Design review of a minibinder against a YdhG-like domain-containing protein

The starting design was a 77-residue minibinder against a YdhG-like domain-containing protein from Flavobacteriales, whose sequence here may represent a single domain.

Target: MNLESVIEKRGEHCAEELRFTRNLILSSHLGINESIKYGLPFFSLKRIMAYMDVQKGKPIVAFMNGTKFGELSKELDFTGRKRVGHFSLANLNEKRHEILCALIDVAIEYDLGNH

Starting design: MSADEQLIALMEEFSKKAGISEEDYNELKSLALIALEKAQKTGNLYSVVVAGFQHIIFYNSEKGEVKLRVIKVREVN

All structures and binding changes were computed from modelled interfaces; none was measured.

The binder lay with its strands and loops against the target. Binder Leu45, Gln54 and Ile56 gathered around Phe20 on a target helix, with Ile71 and Val73 further along it at Leu24 and Asn23. On one flank, binder Asn44, Leu45, Phe58, Lys67 and Arg69 met the target stretch from Asn91 to His97. On the other, binder Arg74 and Val76 reached the region around target Leu26.

Each mutant was built on the incumbent, the best design up to that point, and compared with it. All mutations were in the binder.

Mutant 1. Lysine 38 to glutamine altered a residue in the second helix that grazed target Glu16. The mutation left the binder's predicted hold on the target looser than the incumbent's. Gln38 made no lasting contact, and removing a positive charge near the glutamate may have cost some attraction.

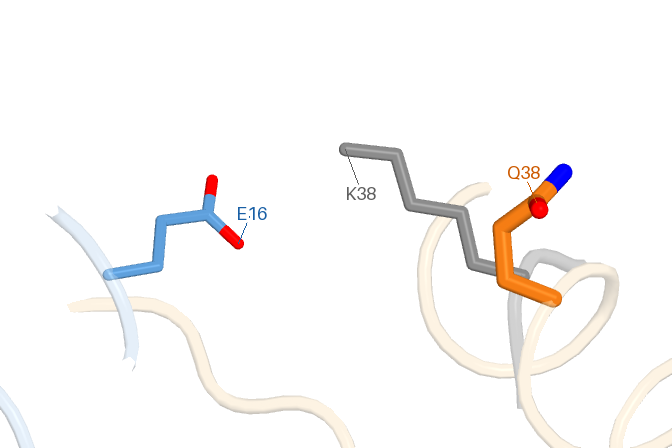
Lysine 38 to glutamine beside target Glu16, with the old side chain gray, the new one orange and target residues blue. These views use one predicted model apiece and draw its polar contacts as dashes; the discussion ignores those that don't recur across predictions.

Mutant 2. Lysine 67 to arginine changed a third-strand residue that formed a salt bridge with target Glu94. It seemed to leave predicted affinity intact. Arg67 kept the bridge and also leaned against the glutamate, suggesting that either positive side chain could serve. The incumbent retained lysine.

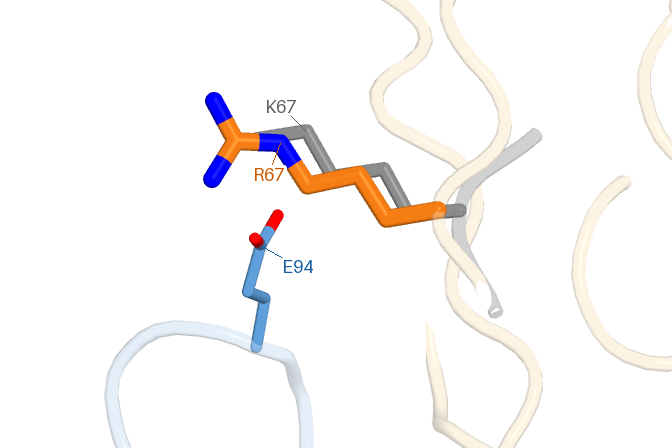
Lysine 67 to arginine, with target Glu94.

Mutant 3. Leucine 45 to isoleucine involved a loop residue that nestled against target Phe20, Leu92 and His97, with a backbone-to-backbone hydrogen bond to Leu92. The binder ended up binding better in the model, and this became the incumbent. Ile45 kept those contacts and added target Asn93, while binder Gln54 gained a hydrogen bond to target Asn23. Branching closer to the backbone probably suited the shape of the site.

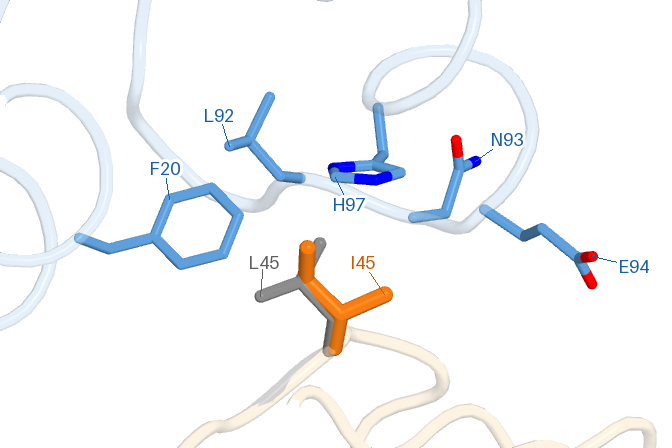
Leucine 45 to isoleucine among target Phe20, Leu92, Asn93, Glu94 and His97.

Mutant 4. Lysine 67 to methionine put a neutral side chain of similar length in place of target Glu94's salt-bridge partner. The predicted consequence was weakened binding. Met67 only brushed Glu94, and binder Arg69 lost its hydrogen bond to target His97. Together with the arginine mutant, this suggested that the position depended on charge more than reach.

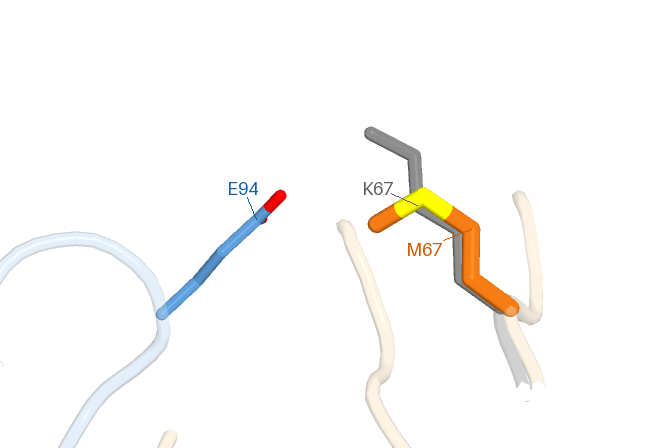
Lysine 67 to methionine, with target Glu94.

Mutant 5. Phenylalanine 58 to histidine replaced a second-strand ring that rested on target Glu94 and His97. It left the modelled hold far looser. His58 touched and hydrogen-bonded to Glu94 but no longer lay against His97, and binder Ile45 lost contact with target Asn93. The new bond apparently could not make up for the larger, nonpolar ring.

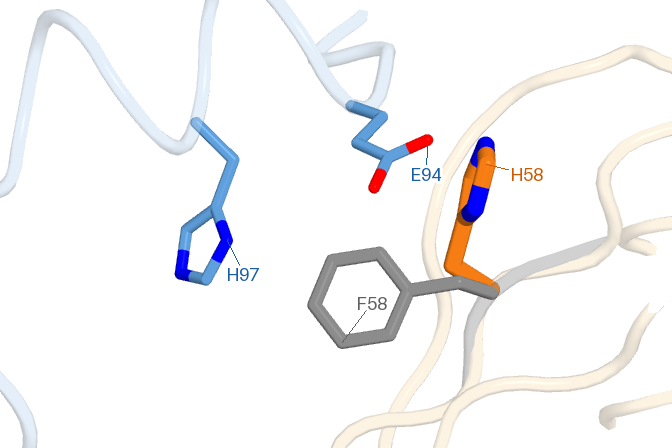
Phenylalanine 58 to histidine, with target Glu94 and His97.

Mutant 6. Isoleucine 56 to tryptophan enlarged a second-strand residue that sat against target Phe20. It seemed to diminish predicted affinity sharply. The mutant could not be placed reliably on the target, so its contacts were unknown. The indole may have been too bulky for the space, though no dependable structure confirmed that.

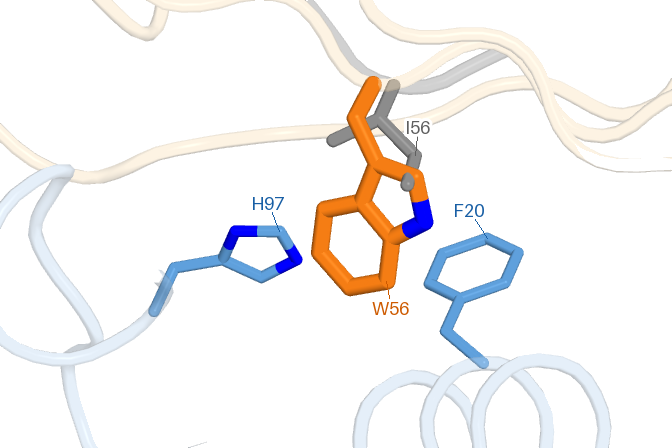
Isoleucine 56 to tryptophan, with target Phe20 and His97.

Mutant 7. Lysine 29 to arginine changed a second-helix residue with no persistent target contact. The binder was predicted to bind about as well as before, and lysine stayed. Arg29 did not engage the target either, as might be expected of a like-charged swap away from the interface.

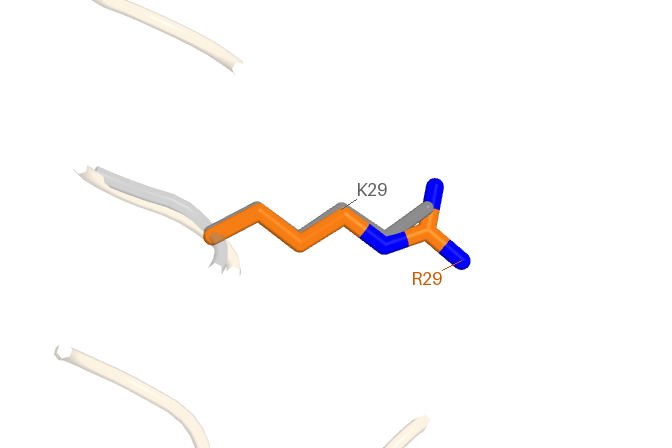
Lysine 29 to arginine, with no target residue near enough to draw.

Mutant 8. Valine 73 to isoleucine lengthened a loop residue that lay against target Asn23. The computed consequence was strengthened binding, making this the incumbent. Ile73 kept the same partner, and binder Gln54 gained a hydrogen bond to the backbone of target Phe20. The extra carbon may have seated the binder more snugly along the helix.

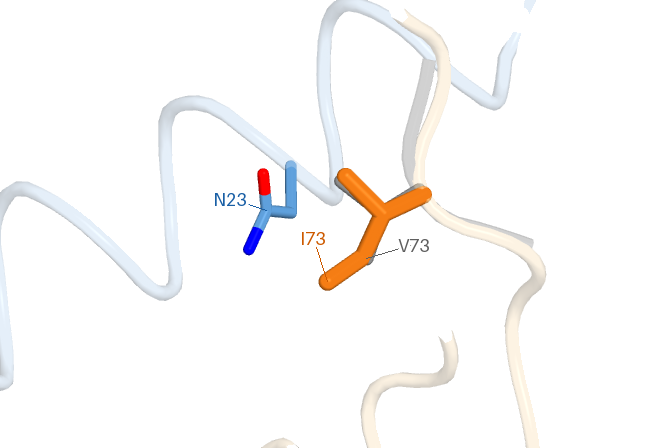
Valine 73 to isoleucine, with target Asn23.

Mutant 9. Glutamine 54 to glutamate put a charge on a second-strand residue that touched target Phe20 and Asn23, hydrogen-bonding to the former's backbone and to the latter. It left the predicted hold looser. Glu54 still touched Phe20 and bonded to Asn23, but lost the backbone bond and the packing against Asn23. Binder Ser47 also came off Phe20. Partly burying a negative charge beside that ring was probably costly.

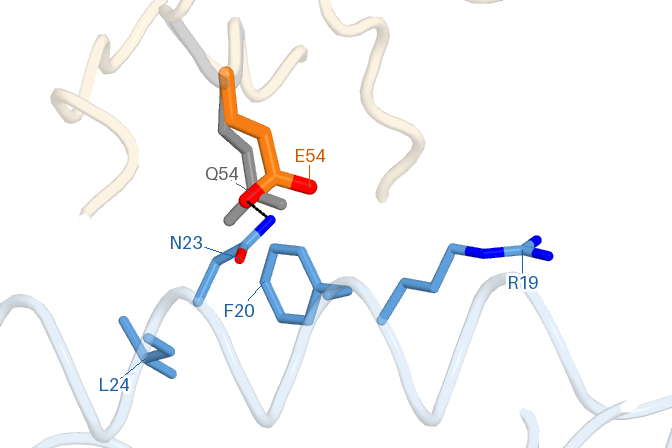
Glutamine 54 to glutamate among target Arg19, Phe20, Asn23 and Leu24.

Mutant 10. Valine 49 to aspartate changed a first-strand residue in glancing contact with target Asn23. It seemed to diminish computed affinity. Asp49 made the same marginal contact, so the contacts did not explain the result. Aspartate generally suits strands less well than valine, which may have contributed.

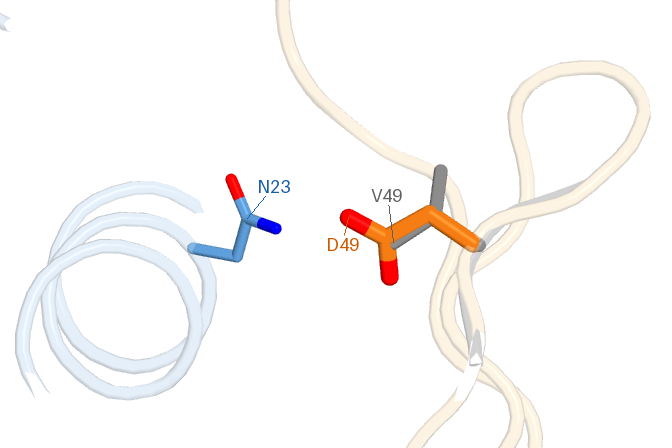
Valine 49 to aspartate, with target Asn23.

Mutant 11. Lysine 72 to glutamate reversed the charge of a third-strand residue that skimmed target Ser27. The binder ended up binding worse in the model. Glu72 skimmed Ser27 just as lightly, leaving no evident cause, although a longer-range electrostatic effect was possible.

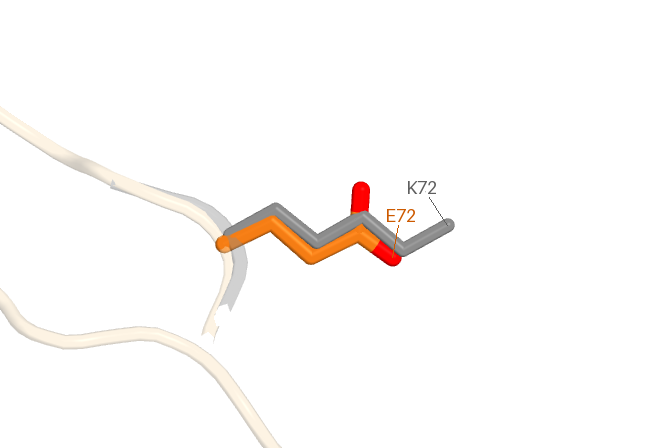
Lysine 72 to glutamate, with no target residue near enough to draw.

Mutant 12. Isoleucine 45 to tyrosine brought a ring to the loop position touching target Phe20, Leu92, Asn93 and His97. The predicted consequence was greatly weakened binding. Tyr45 kept those partners and the backbone bond, and even added a hydrogen bond to His97, while binder Asn44 lost its bond to target Asn91. The contacts hardly accounted for so large a drop; the ring may have crowded the site.

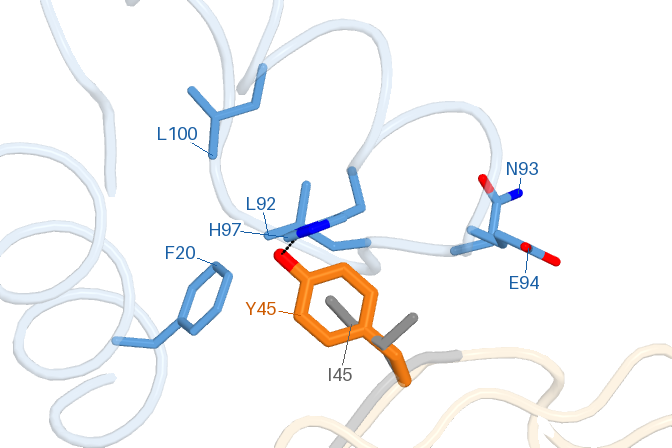
Isoleucine 45 to tyrosine among target Phe20, Leu92, Asn93, Glu94, His97 and Leu100.

Mutant 13. Serine 47 to tryptophan enlarged a small first-strand residue that touched target Phe20. It left the modelled hold tighter, and the mutant became the incumbent. Trp47 spread across target Glu16, Glu17 and Phe20, probably covering helix surface that serine had left open. Binder Asn44 lost its bond to target Asn91 here too, so that loss was an unlikely sole cause of the tyrosine result.

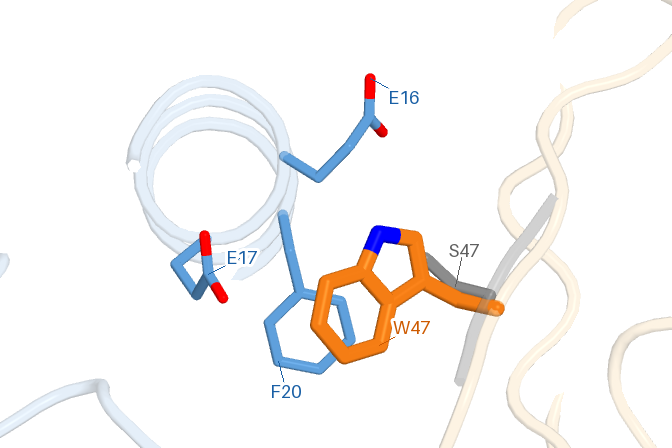
Serine 47 to tryptophan, with target Glu16, Glu17 and Phe20.

Mutant 14. Arginine 74 to leucine replaced a loop residue that hydrogen-bonded to the backbone of target Leu26, His29, Leu30 and Ile32 and lay against both leucines. It seemed to diminish predicted affinity. Leu74 made only faint contact with target Arg22, Leu26, Ser27 and Leu30. The exposed backbone where this helix ended apparently needed the reach and hydrogen-bond donors of arginine.

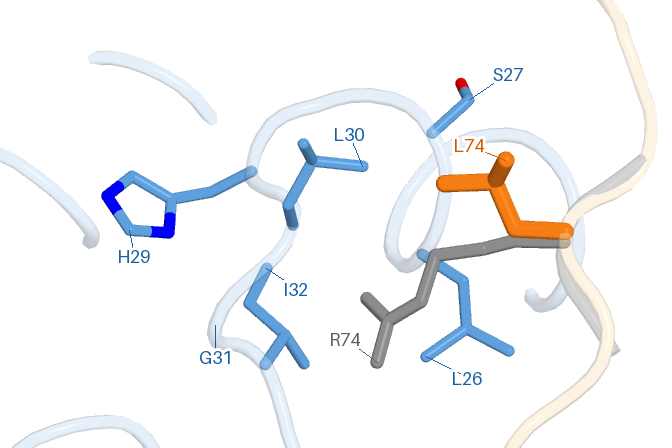
Arginine 74 to leucine among target Leu26, Ser27, His29, Leu30, Gly31 and Ile32.

Mutant 15. Isoleucine 56 to glutamine made a neighbor of target Phe20 polar. The binder ended up binding far worse in the model. Gln56 still touched Phe20 and hydrogen-bonded to target His97, and binder Asn44 regained its bond to target Asn91. Read alongside the tryptophan mutant, this suggested a position that needed a side chain both nonpolar and compact.

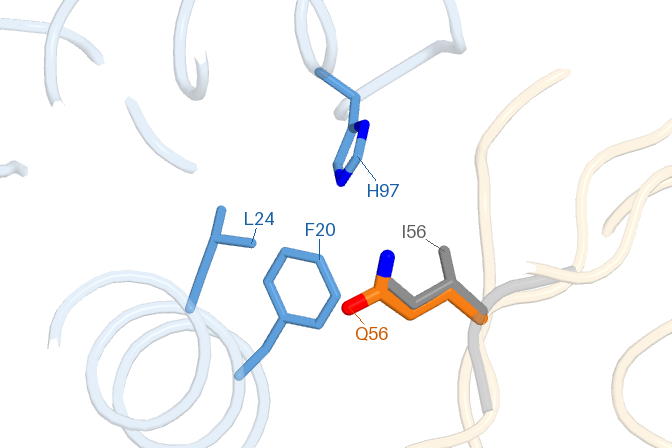
Isoleucine 56 to glutamine, with target Phe20, Leu24 and His97.

Mutant 16. Arginine 69 to methionine neutralized a third-strand residue that by then rested on target His97 without a hydrogen bond. The predicted consequence was preserved binding, and arginine stayed. Met69 made the same contact, implying that the length of the side chain mattered more than its charge.

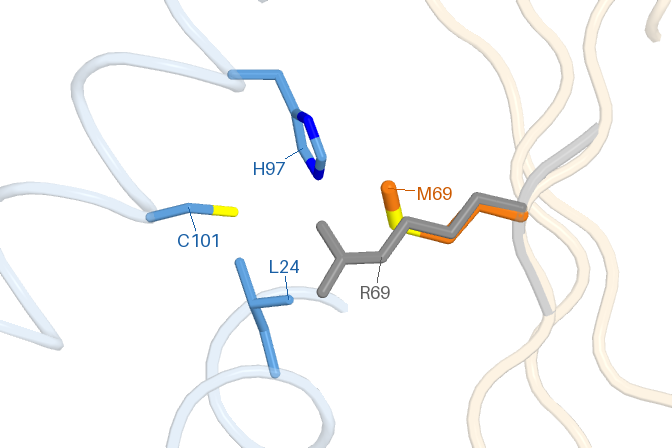
Arginine 69 to methionine, with target Leu24, His97 and Cys101.

Mutant 17. Glutamine 54 to methionine replaced the amide that bonded to target Asn23 and the Phe20 backbone. It left the computed hold about as it was, and glutamine stayed. Met54 lay against both residues without hydrogen bonds. Binder Asn44 regained its bond to target Asn91, while binder Trp47 lost target Glu17 and binder Ile71 lost target Asn23 and Leu24. Nonpolar packing could apparently stand in for the amide, pointing to charge as glutamate's likelier drawback.

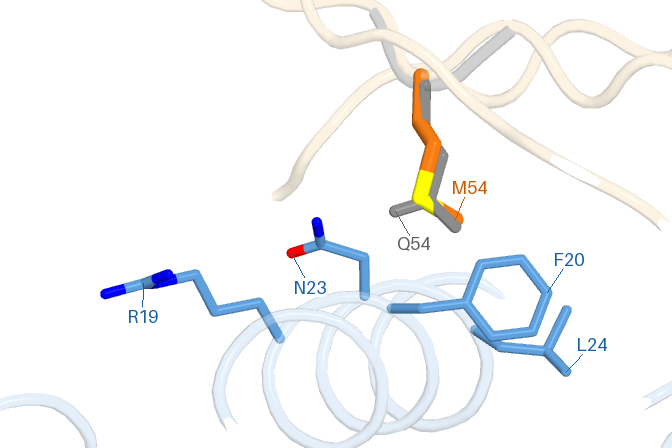
Glutamine 54 to methionine among target Arg19, Phe20, Asn23 and Leu24.

Mutant 18. Isoleucine 45 to valine shortened the residue nestled among target Phe20, Leu92, Asn93 and His97. It seemed to diminish modelled affinity. Val45 kept the backbone bond to Leu92, but its packing shrank to Asn93 alone. Valine was probably too short for the site, as tyrosine had probably been too large.

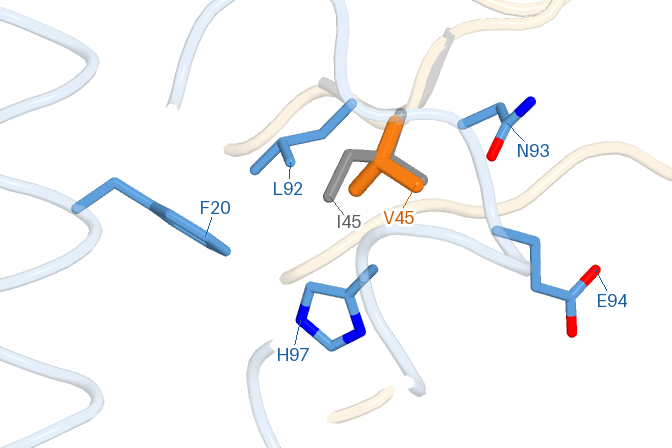
Isoleucine 45 to valine among target Phe20, Leu92, Asn93, Glu94 and His97.

Mutant 19. Asparagine 44 to glutamine extended a loop residue that touched target Asn91 and Leu92. The binder was expected to bind about as well as before, and asparagine stayed. Gln44 touched and hydrogen-bonded to Asn91 but gave up Leu92, in what looked like an even trade.

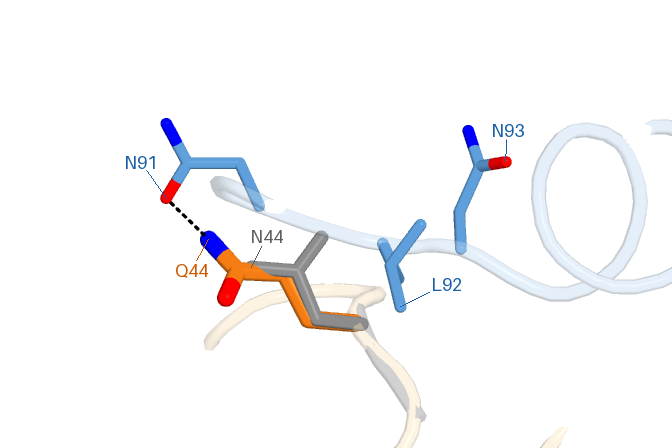
Asparagine 44 to glutamine, with target Asn91, Leu92 and Asn93.

The best design overall was mutant 13, which combined leucine 45 to isoleucine, valine 73 to isoleucine and serine 47 to tryptophan. It was predicted to bind far better than the starting design, and its interface was modelled with confidence.

Final design: MSADEQLIALMEEFSKKAGISEEDYNELKSLALIALEKAQKTGNIYWVVVAGFQHIIFYNSEKGEVKLRVIKIREVN

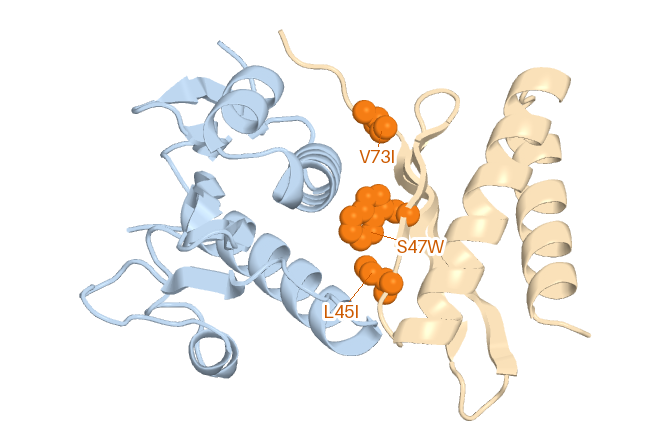
The whole final complex, with the target pale blue, the binder pale orange and side chains that differ from the start as orange spheres.

The predictions favored closely fitted, largely nonpolar cover around target Phe20 and His97. In the binder, that meant isoleucine at 45, a compact hydrophobic residue at 56, phenylalanine at 58 and a broad ring at 47, with isoleucine at 73 against target Asn23. On the flanks, they favored a positive charge at binder position 67 for target Glu94, and arginine at 74 for the target backbone between Leu26 and Ile32. Binder positions 44, 54 and 69 allowed some latitude, each accepting another side chain of similar reach.

The predictions argued against large rings at binder positions 45 and 56, a shorter side chain at 45, polar replacements at 56 and 58, acidic residues at 49, 54 and 72, and removing the charge at 38. An added hydrogen bond to target Glu94 or His97 did not compensate in the model when it came from a side chain that seemed wrong in size or polarity for its position.